Substitutions in a minibinder against a Thermoflavimicrobium SCP domain-containing protein

The target was an SCP domain-containing protein from Thermoflavimicrobium.

Target sequence: MPKKHDNKEPAAKPKVVKPPNSKHTPPSIKEFEQEVVKLVNIEREKHGLKPLQASSKLSEIARTKSVDMKENGYFSHQSPTYGSPFEMLKEFDVSYQTAGENIAAGQTTAKAVMDSWMNSDGHRKNILSPSYTHMGVGYTKGGAMGTYWTQIFVSY

Starting binder sequence: QSLIEKLSKFIRENGDPNSPFVKSIIEEIESKIKNEGDIGGFHFKANDPLPKAYSFAMKAIMKMSKEELKKLVEKLKKQ

In silico complex, binder last:
């Protein structure tokens, strides 16, 4: 019996970036994402900063990240599918001068996740950075942590 | 020279233990060890070497065992 080597690459290993097609995103998902944008801009106003402009493209990317964490059972800036935030933005054709990412898991409301981020130096630094001009927010429910949240910040 | 020694040296070339870069990597490692934790935000510029250094380090870290990760954290926290 000749030895068999199954050297096939896993067919389910995605080499292609998931398209950011979210036109069927439930309204409740978008409502949570929009509330985070609102709360971010309230905090920025308190600190004398210009509001960040919401970007539907960045929100689709952020939602893709949150869904990736949920479906692949991890919590990290590094995705097994998309790589680092740097690699992910490149795959989605986002050109930027500066960028940042915040993630969270487990919080069930936009206020709870904003409170957590604002009480963390690294997260707060992104939210209050004068360098950024645009943001996107992605939220999903489910998975091992119950919820997953992603913020993406850029300056163009 | 072990992977842990080479990787800790590479990471520390980009920051001291209290820098945002090294702290963010330590937080990622500790989250993996505990299967929980708080992971801070990260900031990067398009032309900054830190995003590439982060990607390189994290690709190696994601393949390491919990025992190796514990040793790496100890080296990264040393002054």
């Amino acid at each position: 019996m000749p030895k068999k080597h199954d050297n096939k690459e896993p067919a389910a290993k995605p080499k292609v970036v998931k398209p950011p097609n979210s036109k069927h995103t439930p309204p409740s998902i978008k409502e949570f994402e929009q509330e985070v944008v609102k709360l971010v801009n309230i905090e920025r106003e308190k600190h004398g900063l210009k509001p960040l402009q919401a970007s539907s493209k960045l929100s689709e990317i952020a939602r893709t990240k949150s869904v990736d964490m949920k479906e692949n059972g991890y919590f990290s800036h590094q995705s097994p599918t998309y790589g680092s935030p740097f690699e992910m933005l490149k795959e989605f054709d986002v050109s930027y001068q500066t960028a940042g990412e915040n993630i969270a898991a487990g919080q069930t409301t936009a206020k709870a996740v904003m409170d957590s981020w604002m009480n963390s130096d690294g997260h707060r630094k992104n939210i209050l950075s004068p360098s950024y001009t645009h943001m996107g927010v992605g939220y999903t429910k489910g998975g091992a942590m119950g919820t997953y949240w992603t913020q993406i910040f850029v300056s163009y | 020279q072990s992977l842990i020694e080479k990787l800790s040296k590479f990471i520390r070339e980009n920051g001291d233990p209290n820098s945002p870069f090294v702290k963010s990597i330590i937080e990622e490692i500790e989250s993996k060890i505990k299967n929980e934790g708080d992971i801070g935000g990260f900031h990067f510029k398009a032309n900054d070497p830190l995003p590439k250094a982060y990607s390189f380090a994290m690709k190696a870290i994601m393949k390491m065992s919990k025992e190796e990760l514990k040793k790496l954290v100890e080296k990264l926290k040393k002054q």

All structures and changes in binding described here were computed, and none was checked by experiment.

Trial 1. The starting design served as the first template and received Ile39→Phe. This loop isoleucine packed against target Phe75, and its backbone hydrogen-bonded to target His123. The variant was expected to be a weaker binder. It could not be placed reliably on the target, perhaps because a rigid ring fitted less well beside Phe75 than the smaller aliphatic side chain.

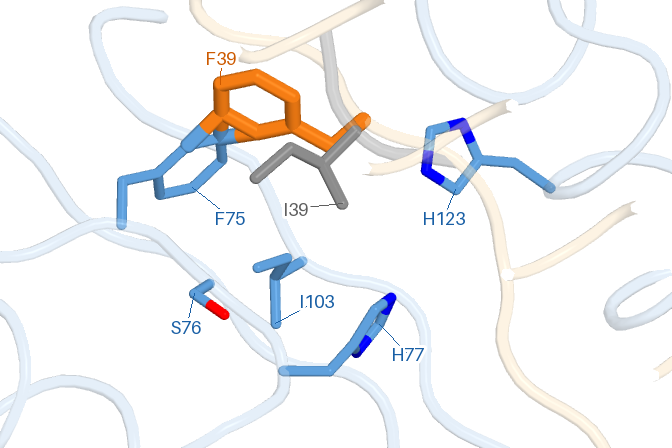
Ile39→Phe, with the old side chain in gray, the new one in orange, and target residues including Phe75 and His123 in blue. Throughout, dashed lines are the polar contacts of just the one model drawn; the description keeps to bonds found in a majority of the models.

Trial 2. Phe44→His in strand 1 was combined with Tyr54→Thr in helix 3. Phe44 lay against target Pro85, Phe86, Leu89, Tyr96 and Ala99 and paired with the Ala99 backbone, while Tyr54 grazed target His77, Gln78 and Ser84. A much weaker binder was predicted, and no dependable complex emerged. Polar histidine probably suited the hydrophobic pocket poorly, although the two effects were not separated.

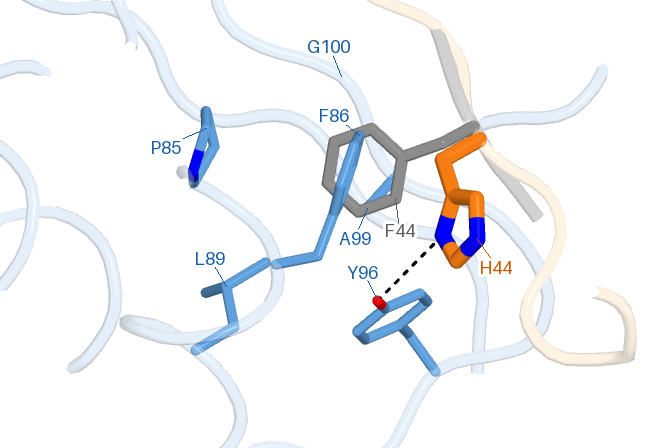
Phe44→His among target Pro85, Phe86, Leu89, Tyr96 and Ala99.

Trial 3. Gly41→Val altered a loop residue whose backbone hydrogen-bonded to target His123. The result was expected to be a weaker binder than the template. Its position on the target was uncertain, and the loop may have needed the small size or backbone freedom of glycine.

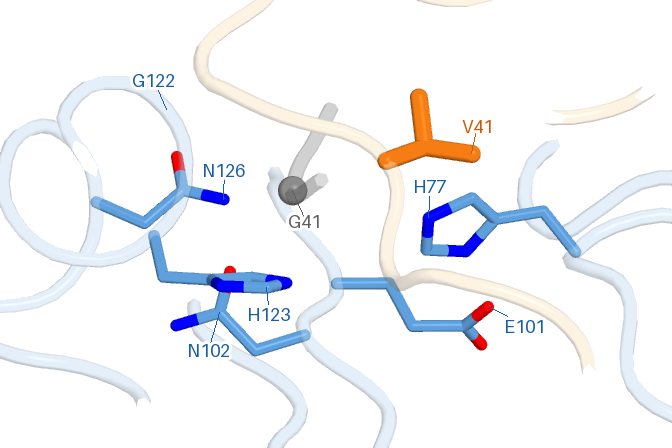
Gly41→Val overlaid on the template's pose, near target His77, Glu101, His123 and Asn126.

Trial 4. Ser24→Leu replaced a helix 2 residue that had no consistent contact with the target. This variant was expected to be a much stronger binder and became the template. Leu24 only brushed target His77, while binder Met62 gained packing against target Gln78. These modest contacts did not fully explain the gain; leucine, which favors helices more than serine does, may also have stabilized the binder's fold.

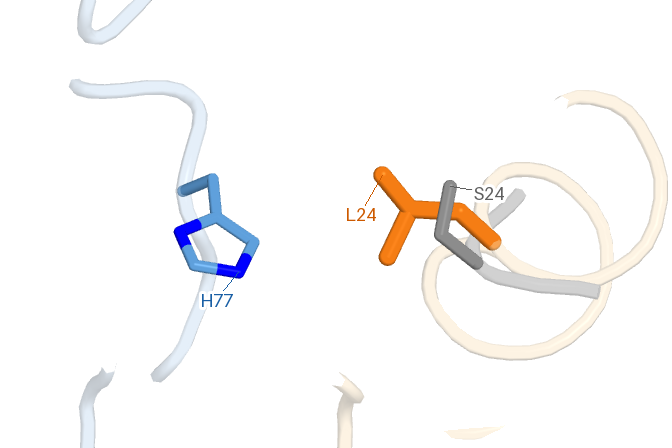
Ser24→Leu beside target His77.

Trial 5. Glu28→Tyr in helix 2 was paired with the loop substitution Asp38→His. Glu28 packed against target Ser76 and hydrogen-bonded to both that residue and the target His77 backbone, whereas Asp38 lightly touched target His123. The pair was expected to give a much weaker binder. No reliable bound structure was obtained. Loss of the carboxylate's hydrogen bonds was a plausible cause, but His38 could also have contributed.

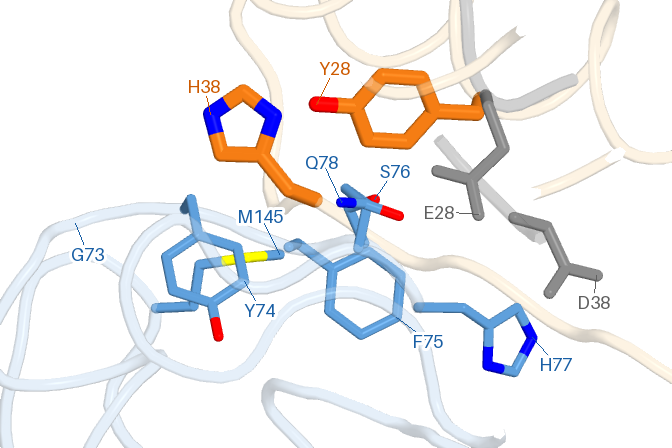
Glu28→Tyr and Asp38→His overlaid on the template's pose, near target Phe75, Ser76, His77 and Gln78.

Trial 6. Tyr54→Glu changed a helix 3 residue that, in the current template, rested against target Ser84. The prediction was for a much weaker binder, with no well-defined placement. A charged, flexible side chain probably could not replace the packing of the aromatic ring.

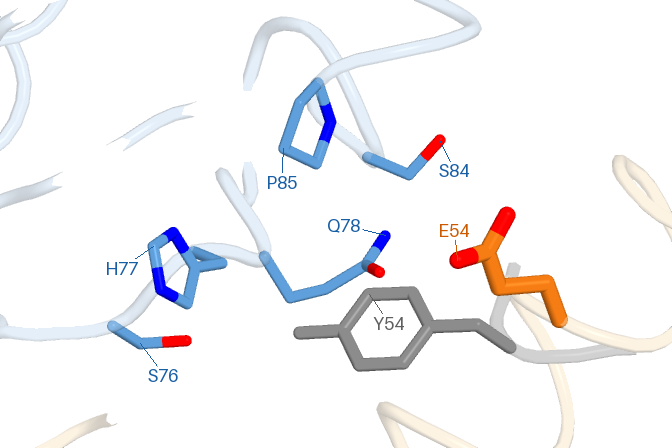
Tyr54→Glu near target Gln78, Ser84 and Pro85.

Trial 7. Glu28→Ile was made alone, at the residue that hydrogen-bonded to target Ser76 and the His77 backbone. The variant was expected to be a much weaker binder, and its contacts could not be assigned. An isoleucine side chain cannot accept hydrogen bonds, which suggested that this target loop needed a polar partner.

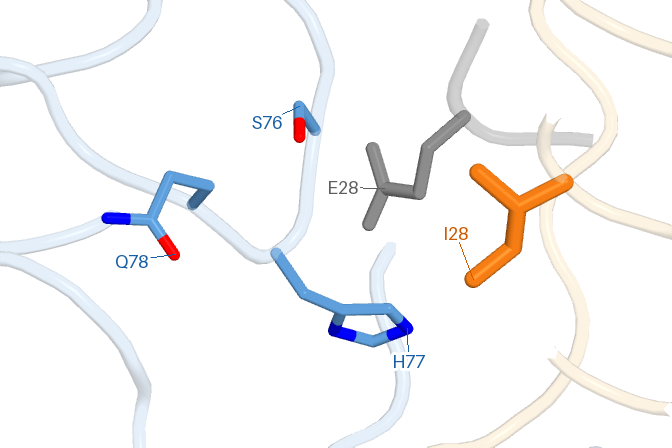
Glu28→Ile beside target Ser76, His77 and Gln78.

Trial 8. Gly41→Arg was introduced where the glycine lay in light contact with target His77, Glu101, Asn102, Gly122, His123 and Asn126. A much weaker binder was expected. The modelled complex was unreliable; although acidic Glu101 was nearby, the site probably lacked room for arginine.

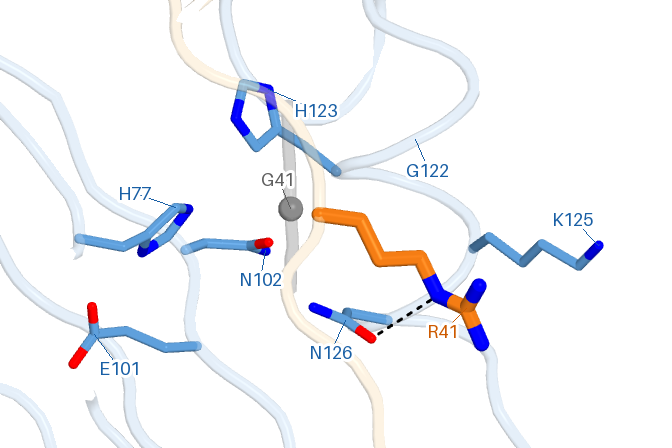
Gly41→Arg among target His77, Glu101, Asn102, His123 and Asn126.

Trial 9. Ala46→Leu lay in the loop after strand 1, where alanine packed against target Tyr96 and Gln97 and paired with the Gln97 backbone. This design was expected to be a weaker binder. Leu46 kept both interactions with Gln97 but no longer packed against Tyr96, a small difference that did not clearly account for the result.

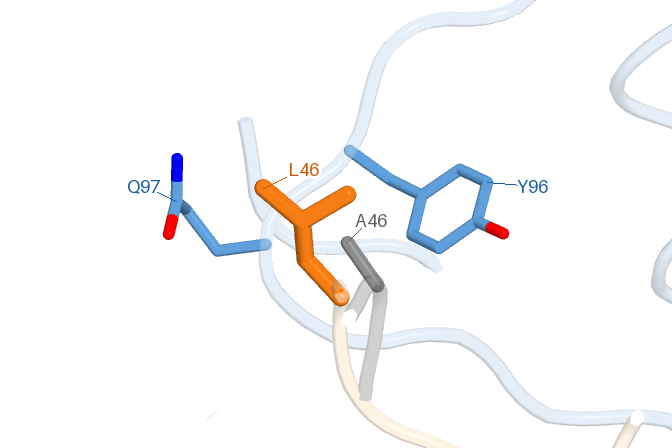
Ala46→Leu beside target Tyr96 and Gln97.

Trial 10. His43→Gln in strand 1 was combined with Ala46→Lys. His43 packed against and hydrogen-bonded to target Tyr132, and Ala46 contacted target Tyr96 and Gln97. The variant was expected to be a stronger binder, and both substitutions entered the template. Gln43 made its hydrogen bond and packing contact with target Asn126 instead. Lys46 retained the Gln97 interactions but not the Tyr96 contact, and binder Lys45 lost its packing against target Thr98. Amide pairing between Gln43 and Asn126 may have helped, but neither substitution was tested alone.

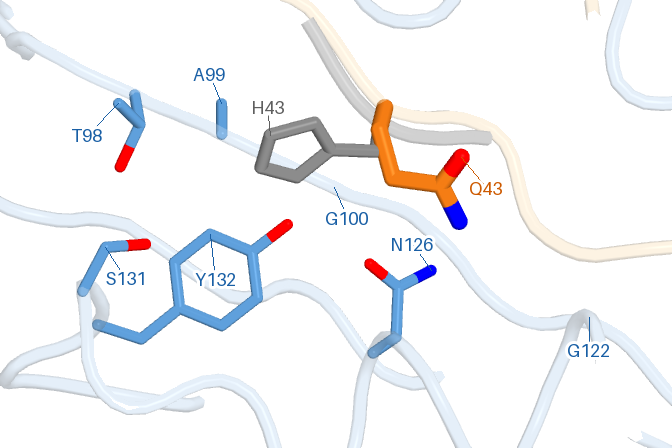
His43→Gln near target Thr98, Asn126 and Tyr132.

Trial 11. Glu28→Phe and Gln43→Tyr replaced two hydrogen-bonding residues, the first engaging target Ser76 and His77 and the second target Asn126. Together they were expected to make a much weaker binder. No trustworthy arrangement of the two proteins was found. The bulky rings may have disrupted either polar site, or both.

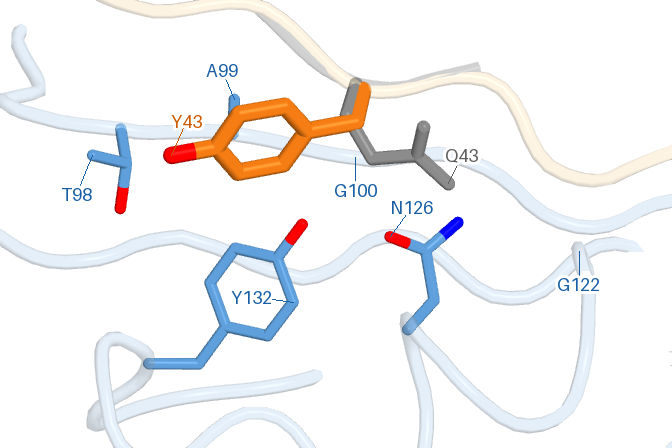
Gln43→Tyr near target Thr98, Asn126 and Tyr132.

Trial 12. Phe42→Lys changed a strand 1 residue whose ring packed against target His77 and Pro85 and whose backbone hydrogen-bonded to target Glu101 and Asn126. The variant was expected to be a much weaker binder and could not be positioned with confidence. The ring probably helped seat the strand against the target, a role for which charged lysine was poorly suited.

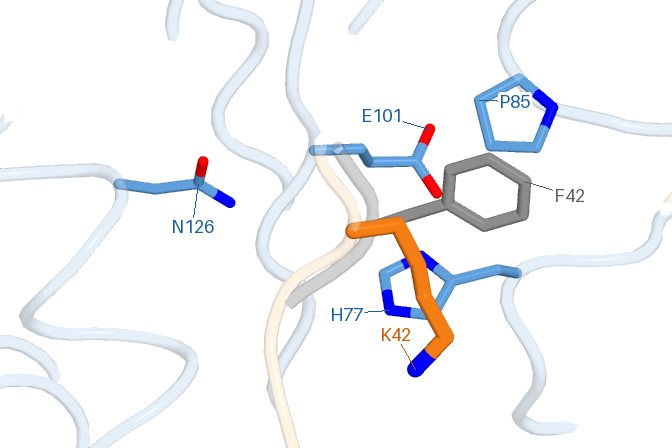
Phe42→Lys among target His77, Pro85, Glu101 and Asn126.

Trial 13. Gly41→Asn was made at the loop glycine that skimmed target His77, Glu101, His123 and their neighbors. The calculation pointed to a much weaker binder and left its contacts unresolved. Asparagine tolerates some backbone conformations typical of glycine, so crowding seemed the likelier explanation.

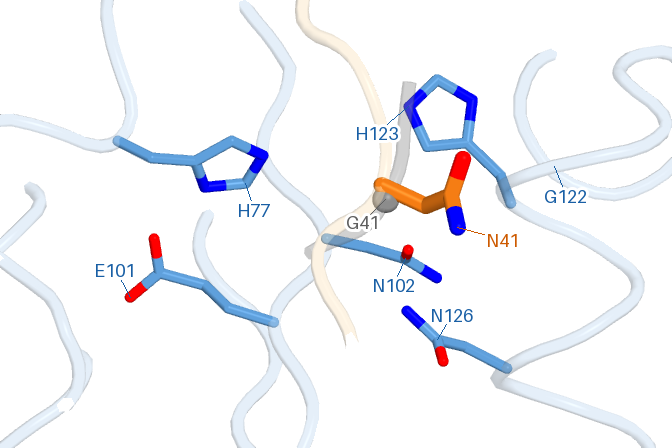
Gly41→Asn among target His77, Glu101, Asn102, His123 and Asn126.

Trial 14. Glu28→Arg and Lys46→Glu reversed two charges. Glu28 hydrogen-bonded to target Ser76 and His77, while Lys46 packed against target Gln97 and paired with its backbone. This combination was expected to be a much weaker binder, and no credible complex was modelled. Arginine's side chain donates hydrogen bonds where glutamate's accepts them, a likely mismatch, although the share due to Glu46 was unknown.

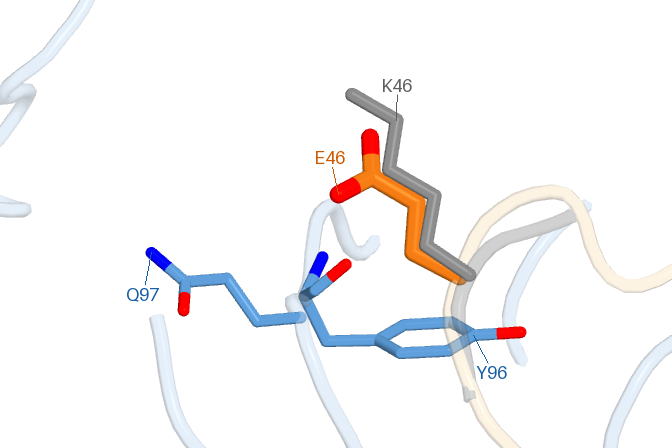
Lys46→Glu beside target Tyr96 and Gln97.

Trial 15. Pro51→Ala altered a helix 3 residue that lay against target Phe86. A stronger binder was expected, and the substitution was carried into the template. Ala51 still packed against Phe86, while binder Lys46 lost its packing against target Gln97. The contacts did not explain the improvement; alanine may have allowed a more favorable helix geometry while preserving a small nonpolar surface.

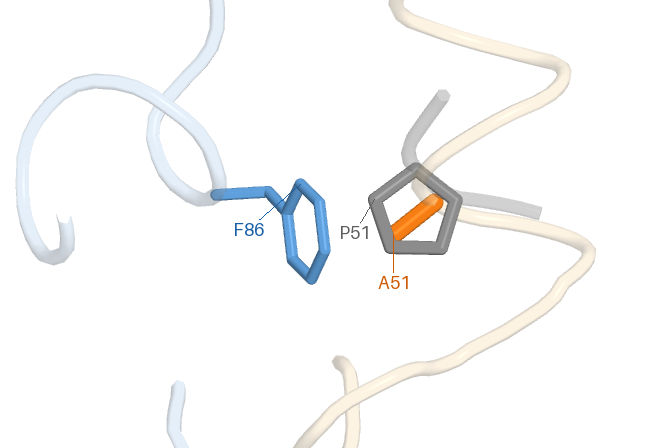
Pro51→Ala beside target Phe86.

Trial 16. Phe42→Pro was combined with Lys59→Phe in helix 3. Phe42 contacted target His77 and Pro85 and paired with the target Glu101 backbone, and Lys59 formed a salt bridge with target Glu87. The variant was expected to be a much weaker binder. Its binding mode was undetermined. Proline lacks the amide hydrogen used in strand pairing and phenylalanine cannot form a salt bridge, so either could have been responsible.

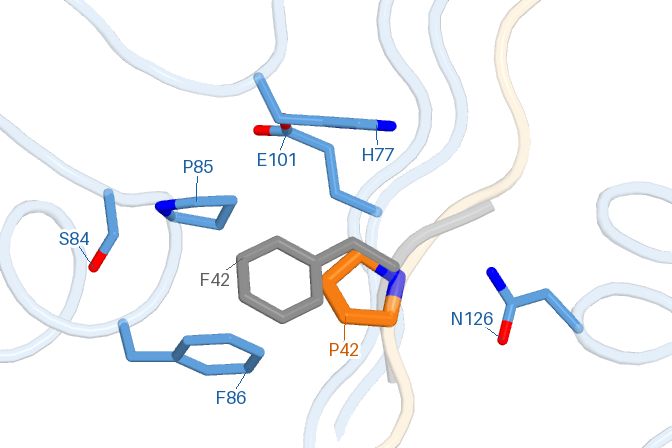
Phe42→Pro near target His77, Pro85 and Glu101.

Trial 17. Asp38→Ile and Lys46→His changed the loops flanking strand 1. Asp38 had no persistent target contact in this template, and Lys46 made only its backbone hydrogen bond to target Gln97. Predicted binding was essentially unchanged, and the template was kept. Ile38 grazed target His123, while His46 preserved the backbone bond and packed against target Tyr96. These added contacts may have been worth little, or the two substitutions may have offset each other.

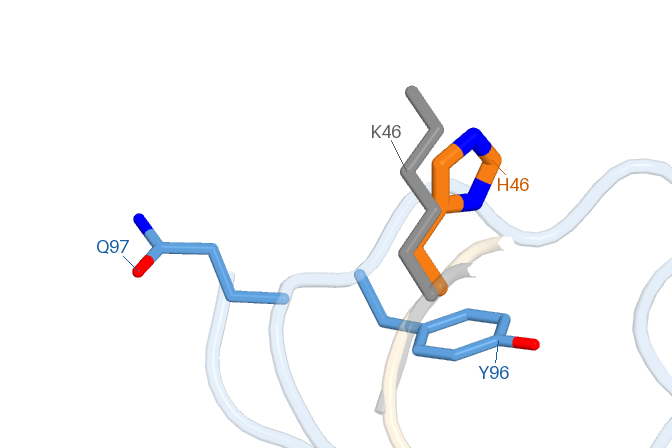
Lys46→His beside target Tyr96 and Gln97.

Trial 18. Gly41→Asp placed an acidic residue where glycine lightly touched target residues including Glu101, Asn102 and His123. The design was expected to be a much weaker binder, with no reliable placement. Repulsion from Glu101 was possible, but lack of space better accounted for the losses shared with valine, arginine and asparagine.

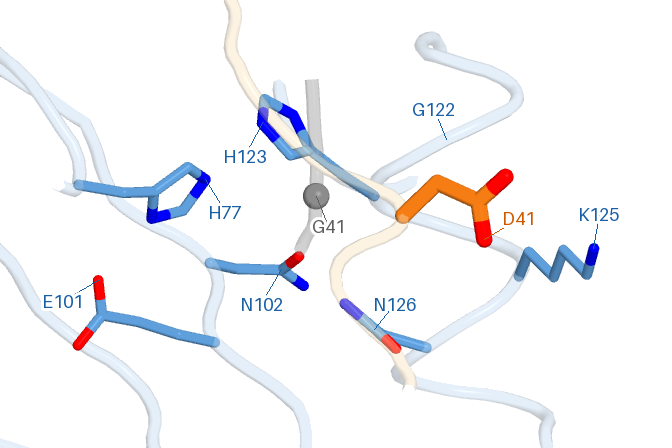
Gly41→Asp among target His77, Glu101, Asn102, His123 and Asn126.

Trial 19. Phe44→Tyr was paired with Tyr54→Met. Phe44 occupied the pocket formed by target Pro85, Phe86, Leu89, Tyr96 and Ala99, while Tyr54 packed against target Ser84 and hydrogen-bonded to the target Gln78 backbone. A much weaker binder was expected. Tyr44 kept the pocket contacts and backbone pairing and added hydrogen bonds to the Pro85 and Phe86 backbones, but Met54 made no lasting target contact. Binder Glu28 and Lys46 gained packing against target His77 and Gln97, respectively. Losing Tyr54, burying a hydroxyl in a nonpolar pocket, or both may have outweighed these additions.

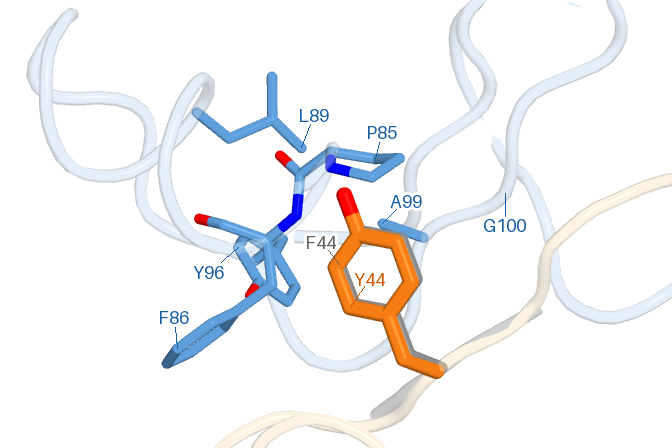
Phe44→Tyr among target Pro85, Phe86, Leu89, Tyr96 and Ala99.

The best design was the template from trial 15, which carried Ser24→Leu, His43→Gln, Ala46→Lys and Pro51→Ala. It was expected to be a much stronger binder than the starting design, and its interface was modelled with confidence.

Final binder sequence: QSLIEKLSKFIRENGDPNSPFVKLIIEEIESKIKNEGDIGGFQFKKNDPLAKAYSFAMKAIMKMSKEELKKLVEKLKKQ

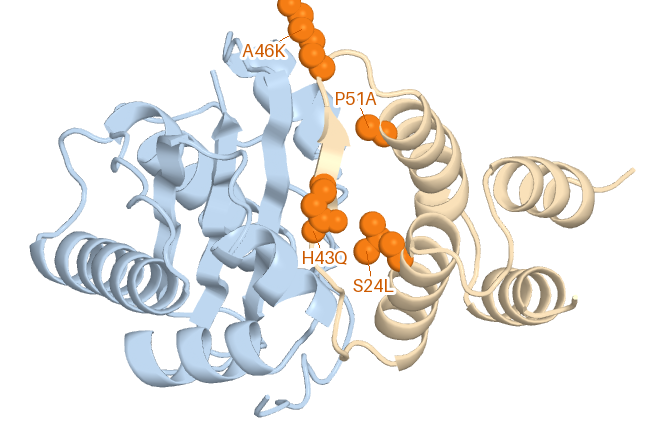
The final complex, with the target in pale blue, the binder in pale orange, and side chains that differ from the start as orange spheres.

Overall, the predictions favored a binder whose residues 42, 44 and 46 paired through their backbones with target Glu101, Ala99 and Gln97. Along this segment they favored nonpolar rings, with Phe42 against target His77 and Pro85 and Phe44 in the hydrophobic pocket around target Phe86 and Leu89. In the preceding loop, isoleucine was preferred to phenylalanine at position 39, and glycine to every replacement tried at position 41. From the binder's helices, the preferred contacts were a Glu28 carboxylate at target Ser76 and His77 and a Tyr54 ring at target Gln78 and Ser84. Binder Lys59 complemented target Glu87, although it was never varied alone.

Predicted gains came from helix-favoring Leu24 and Ala51, and from Gln43 together with Lys46. The predictions disfavored adding a side chain at binder position 41, placing charge at 42 or 54, and removing the carboxylate at 28; additional contacts alone did not ensure stronger predicted binding.